# Tuning a nanobody against an Xre-like antitoxin

The target is an antitoxin Xre-like helix-turn-helix domain-containing protein from Leisingera sp.

Target sequence: MTVDEDELRAIMGAVQRLFALWQLTDEQSAVLLGVTEKTWVRFRSGDHDGPIAADIWKRAANLLSIHASLQVLIGKPQCLKWIHRPNSAPMFAGQSALNTMIDGGLPAIERVKEYLQAELAQ

Starting nanobody, numbered sequentially: QVQLQESGGGLVQPGGSLRLSCAASGSISFILGVGWYRQAPGKQREPVAISQLFGPPQYAEPVKGRFTISRDNAQNKVYLQMNSLKPEDTAVYYCWLLPIDELEPSWGQGTQVTVSS

Predicted complex (target, then binder):
């Protein structure tokens, strides 16, 4: 899969807006994207210039896909609250999806995306 | 603001095919996702197909193998090819489109599909 420069810029801008809607701290946002807080602040302010590592933009893209799935499955306002709520499903084991993703990085973000896509197929 | 208009609905016999179209107009940004919902009389709206920026399309179980979502970026249109139609596919079909800038979907007004002999 290839992503051109304009698409990458759109993805990175959109994930910043998503994190604001999810009311994440700078610390949570940085860990979720796999960057330092300093790097995250530069992304958020639009000051970052240069290539974006594949790990970082893959995290962003998967988080946007999670948001799209939540919009489809549950809609507003619950789609913005779901990631914060403790979840008893086996993969979350009482943690929130947010904390599961923070703890597990890109593989966990991919698993949450796949979990929600499986719910869409039901 | 994006405006959506569905077309292609109608009356068809069981086993037949229809192709739904959804035309997007207005200020169109980069698209994170597109999809189709349906609502049958007396039932809740349910998802039919979703195509996100990455990954394969996802389909509701009752339509897998029969329905195909596709997109024409040059014409800003989304399609739903519906084959092997059954009476239980009778519903109003709605398209939706999620512009990445808004992070909120735009919805069409719906098109009626009726499958009966």
């Amino acid at each position: 899969m290839t992503v051109d420069e304009d698409e990458l810029r759109a993805i990175m801008g959109a994930v910043q807006r998503l994190f604001a809607l999810w009311q994440l701290t700078d610390e949570q946002s940085a860990v979720l994207l796999g960057v330092t807080e300093k790097t995250w602040v530069r992304f958020r302010s639009g000051d970052h210039d240069g290539p974006i590592a594949a790990d970082i933009w893959k995290r962003a893209a998967n988080l946007l896909s999670i948001h799209a799935s939540l919009q489809v499955l549950i809609g507003k306002p619950q789609c913005l609250k779901w990631i914060h709520r403790p979840n008893s499903a086996p993969m979350f084991a009482g943690q929130s999806a947010l904390n599961t993703m923070i703890d597990g990085g890109l593989p966990a973000i991919e698993r949450v995306k796949e979990y929600l896509q499986a719910e869409l197929a039901q | 603001q994006v405006q959506l208009q569905e077309s292609g609905g109608g009356l068809v016999q069981p086993g037949g095919s229809l192709r739904l179209s959804c035309a997007a107009s207005g200020s169109i940004s980069f698209i994170l996702g597109v999809g189709w919902y349906r609502q049958a009389p007396g039932k809740q709206r349910e998802p039919v197909a979703i195509s996100q920026l990455f990954g394969p399309p996802q389909y509701a179980e009752p339509v897998k193998g029969r329905f195909t979502i596709s997109r024409d970026n040059a014409q800003n249109k989304v399609y739903l090819q519906m084959n092997s139609l059954k009476p239980e596919d009778t519903a109003v079909y709605y398209c939706w489109l999620l512009p990445i800038d808004e992070l909120e979907p735009s919805w069409g007004q719906g098109t009626q599909v009726t499958v009966s002999s």

Every structure and binding effect here is a computed prediction, presumably reasonable but never measured.

## 1. L32→M, D101→A, L103→F

Problem: In the binder's CDR1 loop, L32 touches target L64. In CDR3, D101 forms a salt bridge with target R17, and L103 nestles among target R17, L18, L21 and H67. How do L32→M, D101→A and L103→F affect the predicted favourability of binding?

Solution: It drops sharply, so the starting design remains the parent. The mutant cannot be placed reliably on the target, leaving no contacts to show which substitution is responsible.

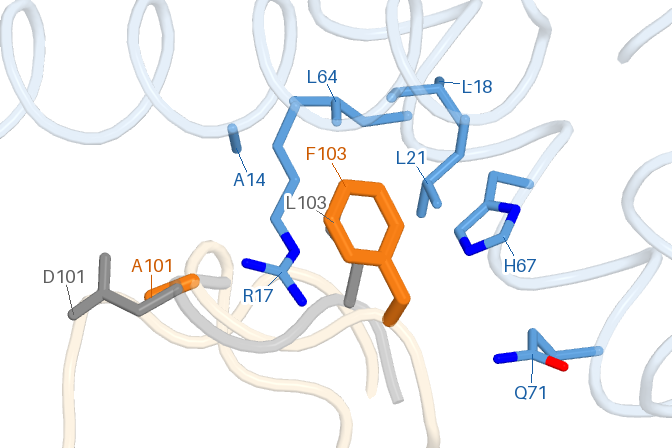
L103→F and D101→A near target R17, L18 and H67, with old side chains gray, new ones orange and target residues blue. In every panel, a dashed line is a polar contact in that particular model; the discussion ignores those that don't recur across predictions.

## 2. F30→T, F54→L, Q58→R

Problem: CDR1's F30 rests on target E7 and A10. In CDR2, F54 meets target M1, V3, I11 and A61, while Q58 touches target Q117. What is the expected outcome of F30→T, F54→L and Q58→R?

Solution: Probably unchanged binding, and the parent stays. T30 only grazes the target, L54 contacts target M1, A61 and N62, and R58 hydrogen-bonds to target Q117. Small losses and gains may cancel.

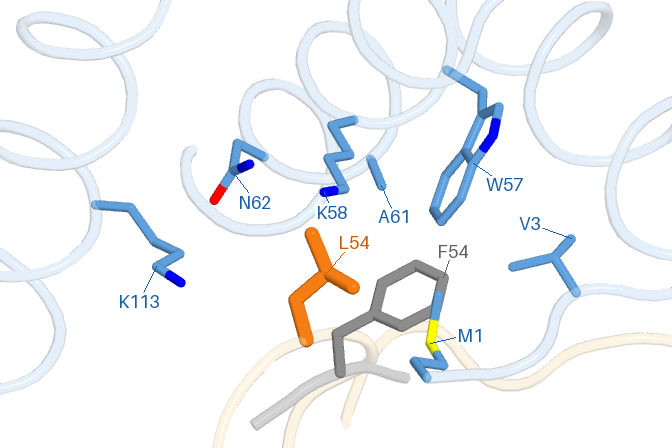
F54→L near target M1, A61 and N62.

## 3. L32→P, I50→Q, D101→L

Problem: Binder L32 touches target L64, CDR2's I50 lies against target V72 and L120, and binder D101 pairs with target R17. Is the L32→P, I50→Q, D101→L mutant predicted to bind better?

Solution: No, it is predicted far worse. The binder shifts, Q50 makes only glancing contact, and L101 cannot form the salt bridge. Lost hydrophobic packing or proline's backbone constraint could contribute, but the effects are inseparable.

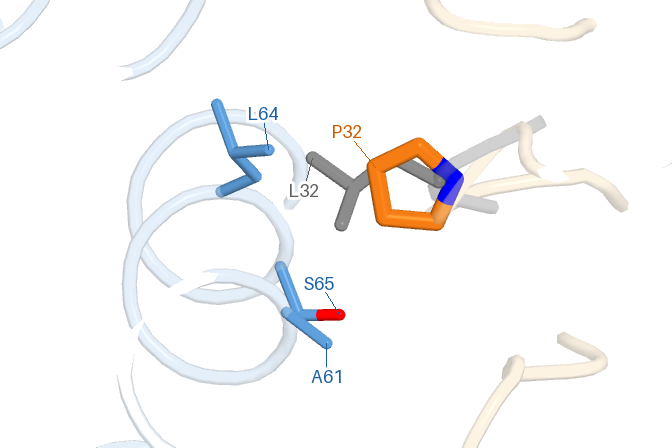
L32→P near target L64 and S65, with the old binder overlaid on the new pose.

## 4. D101→N

Problem: Binder D101 holds target R17 through both its charge and its backbone. What is the predicted verdict on D101→N: tighter, looser or the same?

Solution: About the same, so the parent stays. Neutral asparagine keeps the backbone hydrogen bond without the salt bridge, suggesting that the charge contributes little.

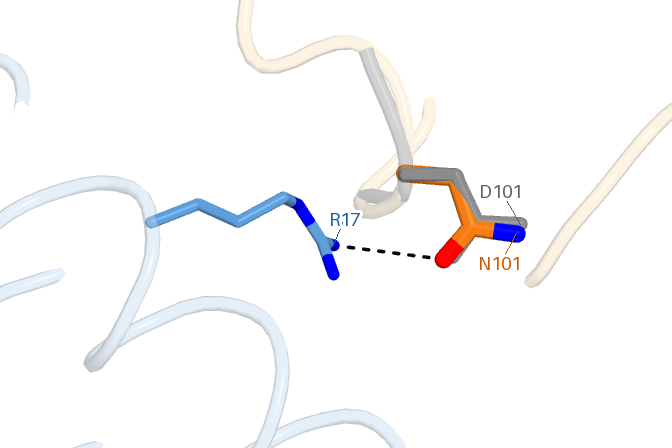
D101→N beside target R17.

## 5. I100→V

Problem: CDR3's I100 covers A10, I11 and A14 on a target helix, and its backbone bonds to target R17. Does I100→V leave the target more firmly bound in the prediction?

Solution: No, less firmly. Valine loses target I11 and the R17 bond, while binder L103 loses target L18 and L21. The shorter side chain probably underfills this hydrophobic patch.

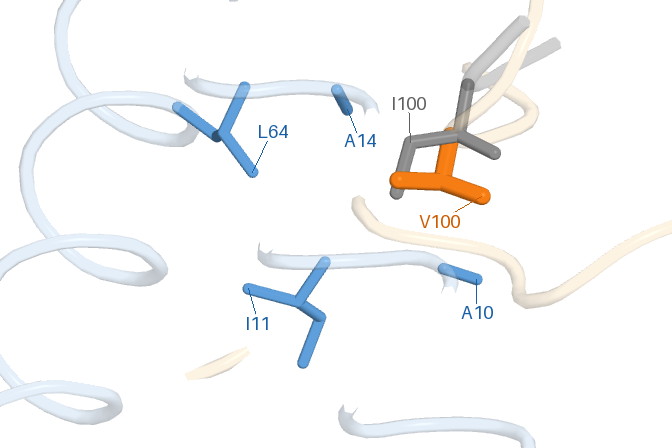
I100→V near target A10, I11 and A14.

## 6. L32→R

Problem: Binder L32 leans on L64 in a target helix. How does L32→R affect the computed thermodynamic favourability of binding?

Solution: It falls steeply. Arginine still touches target L64 and bonds to its backbone, but binder Y37 loses its hydrogen bond to target V72, and binder W96 its packing there. A long, charged side chain seems to disturb the wider fit.

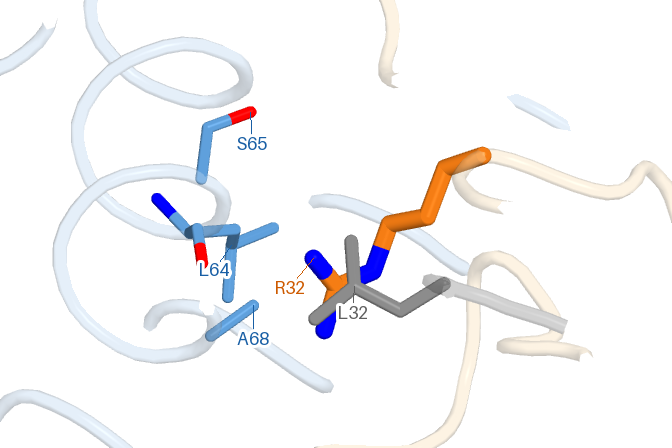
L32→R near target L64, S65 and A68.

## 7. G55→N

Problem: CDR2's G55 has no lasting contact with the target. What binding outcome is expected from G55→N?

Solution: Probably improved binding, and this mutant becomes the parent. Asparagine hydrogen-bonds to target S65, K113 and Q117. Its amide, both donor and acceptor, likely engages polar groups that glycine cannot reach.

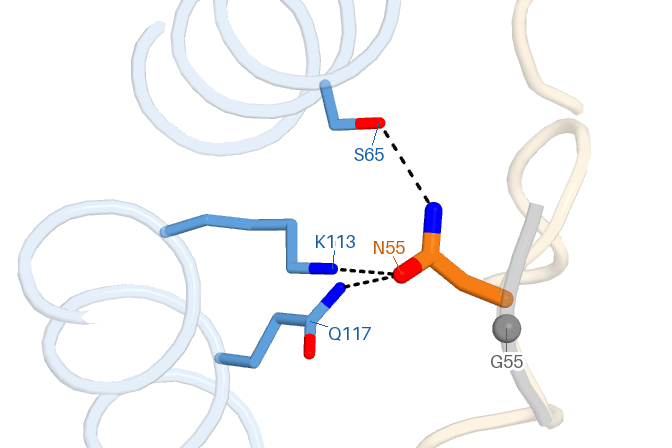
G55→N with target S65, K113 and Q117.

## 8. I28→P, Q58→R, L98→I

Problem: CDR1's I28 has no regular target partner, binder Q58 touches target Q117, and CDR3's L98 meets target A68. Is the I28→P, Q58→R, L98→I mutant predicted to be the better binder?

Solution: Yes, predicted better, and all three substitutions carry forward. R58 adds a salt bridge to target E114 and a hydrogen bond to target Q117. I98 keeps target A68, while P28 remains unengaged. The charge pair may help, but this mutant cannot apportion credit.

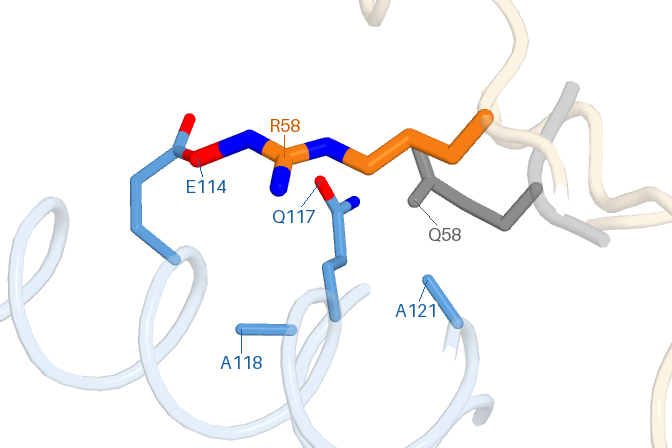
Q58→R near target E114 and Q117.

## 9. Q52→E, I100→M, P105→Y

Problem: CDR2's Q52 hydrogen-bonds to target S69 and Q117. In CDR3, I100 covers target A10, I11 and A14, and P105 touches target Q71. With Q52→E, I100→M and P105→Y, is modelled binding tighter, looser or the same?

Solution: Looser, although Y105 adds hydrogen bonds to target Q71 and V72. E52 trades its bonds for one to target S65, M100 loses the backbone bond to target R17, and binder R58 loses its salt bridge. These losses plausibly outweigh the gains.

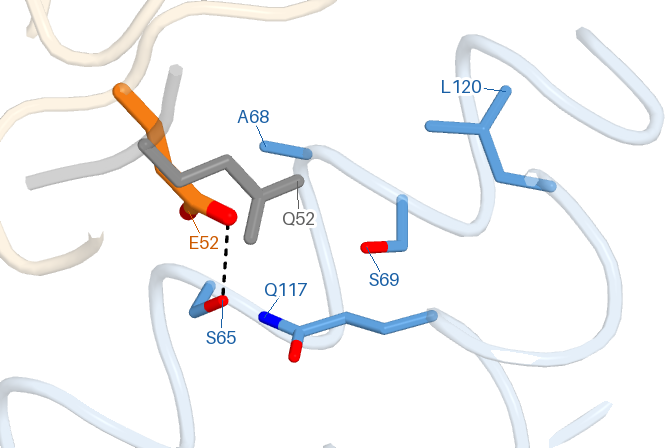
Q52→E near target S65, S69 and Q117.

## 10. P105→L

Problem: Binder P105 sits against target Q71. Would you expect P105→L to hold the target more firmly than the parent does?

Solution: Yes, more firmly by prediction, making this the new parent. Leucine contacts target Q71 and V72 and forms a backbone hydrogen bond to the former. Replacing proline frees a backbone NH and extends hydrophobic reach, and either may help.

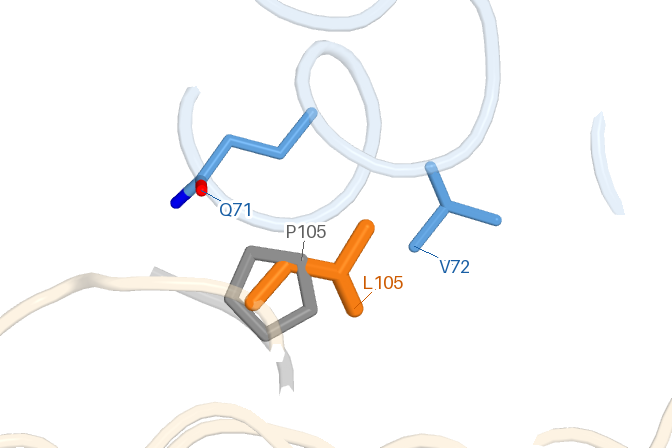
P105→L beside target Q71 and V72.

## 11. F30→I

Problem: Binder F30 lies across target D6, E7 and A10. What does F30→I do to the predicted favourability of binding?

Solution: It is essentially unaffected, and the parent stays. Isoleucine retains only target E7, so the ring's broader contact apparently adds little.

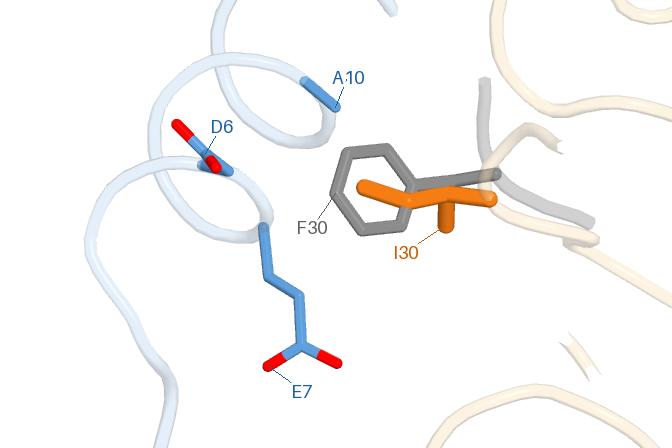
F30→I near target D6, E7 and A10.

## 12. L32→Y, I100→L, E104→Y

Problem: Binder L32 touches target L64 and A68. In CDR3, I100 covers target A10, I11 and A14, and E104 pairs with target K76. What outcome is expected from L32→Y, I100→L and E104→Y?

Solution: Probably greatly diminished binding. Y32 hydrogen-bonds to target A61 and S65 but leaves A68, L100 covers the same patch, and Y104 loses the salt bridge. Crowding at binder position 32 or the missing charge pair could be responsible.

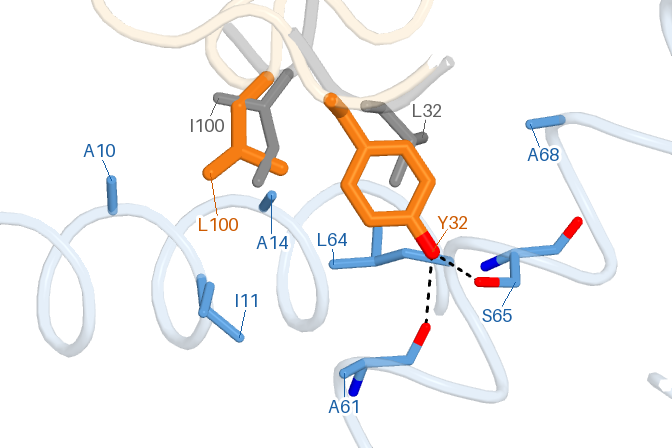
I100→L and L32→Y near target I11, A14, L64 and S65.

## 13. L103→V

Problem: Binder L103 now reaches target A14, L18 and L64. Is the L103→V mutant predicted to bind better?

Solution: No, predicted much worse. Valine keeps only A14 of those, although its backbone bonds to target H67 and Q71. It is probably too short to fill this hydrophobic site.

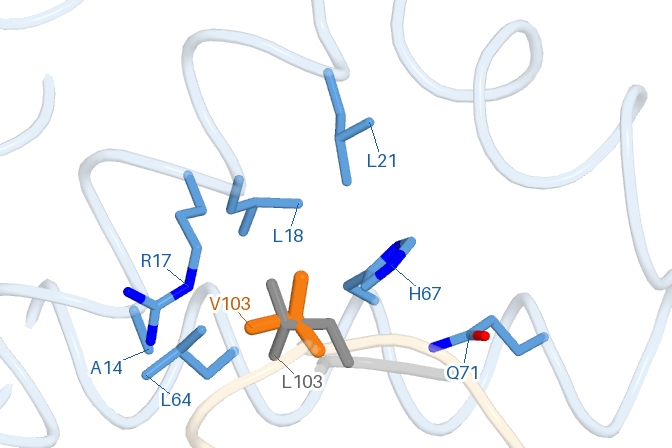
L103→V near target A14, L18 and L64.

## 14. I98→L

Problem: Binder I98 contacts target A68 and Q71. What is your verdict on I98→L: tighter, looser or the same predicted binding?

Solution: Much looser. Leucine loses target Q71, while binder L32 loses target A68 and binder L103 loses target L64. Because the two side chains are isomers, branching likely matters, with isoleucine supporting the surrounding packing in this parent.

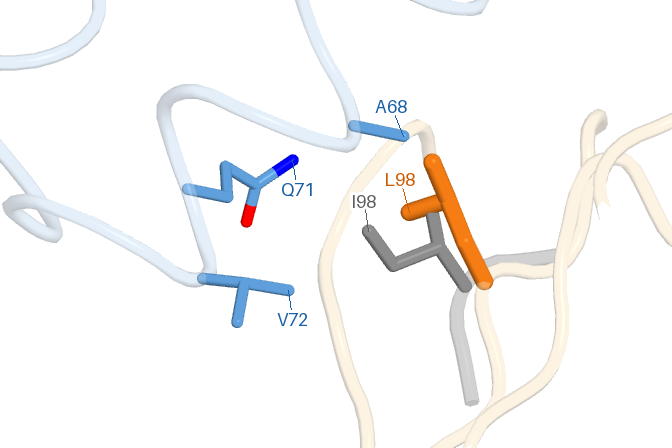
I98→L near target A68, Q71 and V72.

## 15. F54→L

Problem: Binder F54 sits among target M1, V3, I11 and A61. Might F54→L alone give a firmer modelled hold than the parent's?

Solution: No, about as firm, so phenylalanine stays. Leucine keeps target M1 and V3 and exchanges the others for target W57. This site seems to accept different hydrophobic shapes.

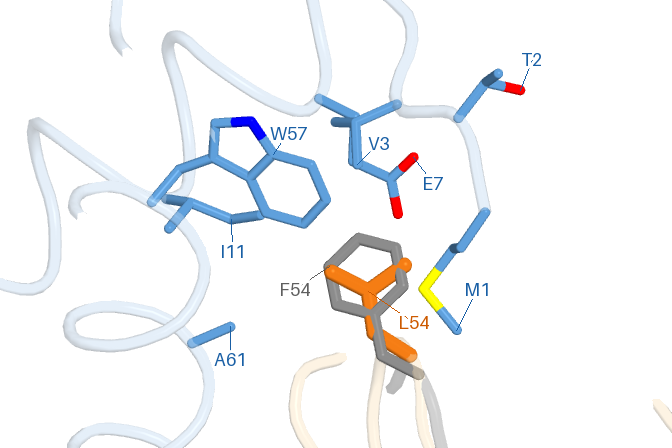
F54→L near target M1, V3 and W57.

## 16. I100→R

Problem: Binder I100 rests on target A10, I11 and A14. How does I100→R change the computed favourability of binding?

Solution: It goes far down. Arginine keeps only A10 of that patch and, despite a backbone bond to target R17, brings a like charge close to it. Lost packing and repulsion probably both hurt.

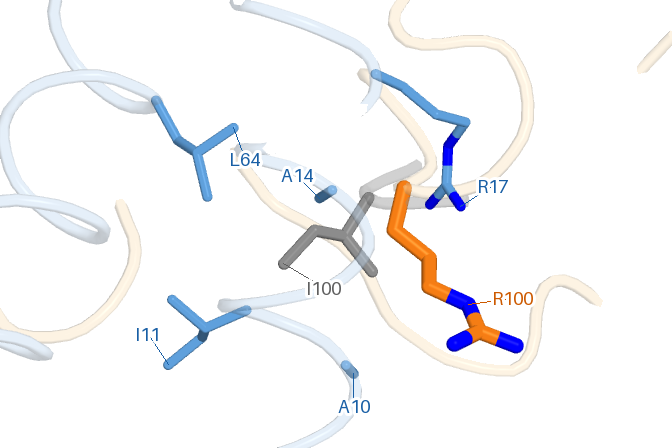
I100→R near target A10, I11, A14 and R17.

## What the predictions favour

The best design is mutant 10, carrying I28→P, G55→N, Q58→R, L98→I and P105→L. It is predicted to bind far better than the start, with a confidently modelled interface.

Final sequence: QVQLQESGGGLVQPGGSLRLSCAASGSPSFILGVGWYRQAPGKQREPVAISQLFNPPRYAEPVKGRFTISRDNAQNKVYLQMNSLKPEDTAVYYCWLIPIDELELSWGQGTQVTVSS

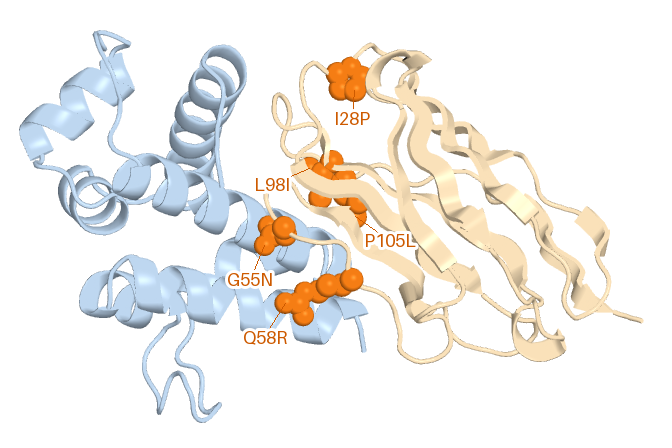
The final complex, with the target pale blue, the binder pale orange and substituted side chains as orange spheres.

The predictions favour a closely fitted aliphatic core: binder L32 against target L64 and A68, binder I98 against target A68 and Q71, binder I100 over target A10, I11 and A14, and binder L103 reaching target L18 and L64. Leucine at binder position 105 extends this surface to target V72.

Alongside it, they favour a polar stretch of CDR2, with amides at 52 and 55 bonding to target S69, K113 and Q117, and perhaps arginine at 58 facing target E114. Binder positions 30, 54 and 101 are more forgiving, accepting isoleucine, leucine and asparagine respectively.

They disfavour arginine at binder positions 32 and 100, shortening 100 or 103 to valine, and leucine at 98. In these models, extra hydrogen bonds do not appear to make up for disturbed core packing.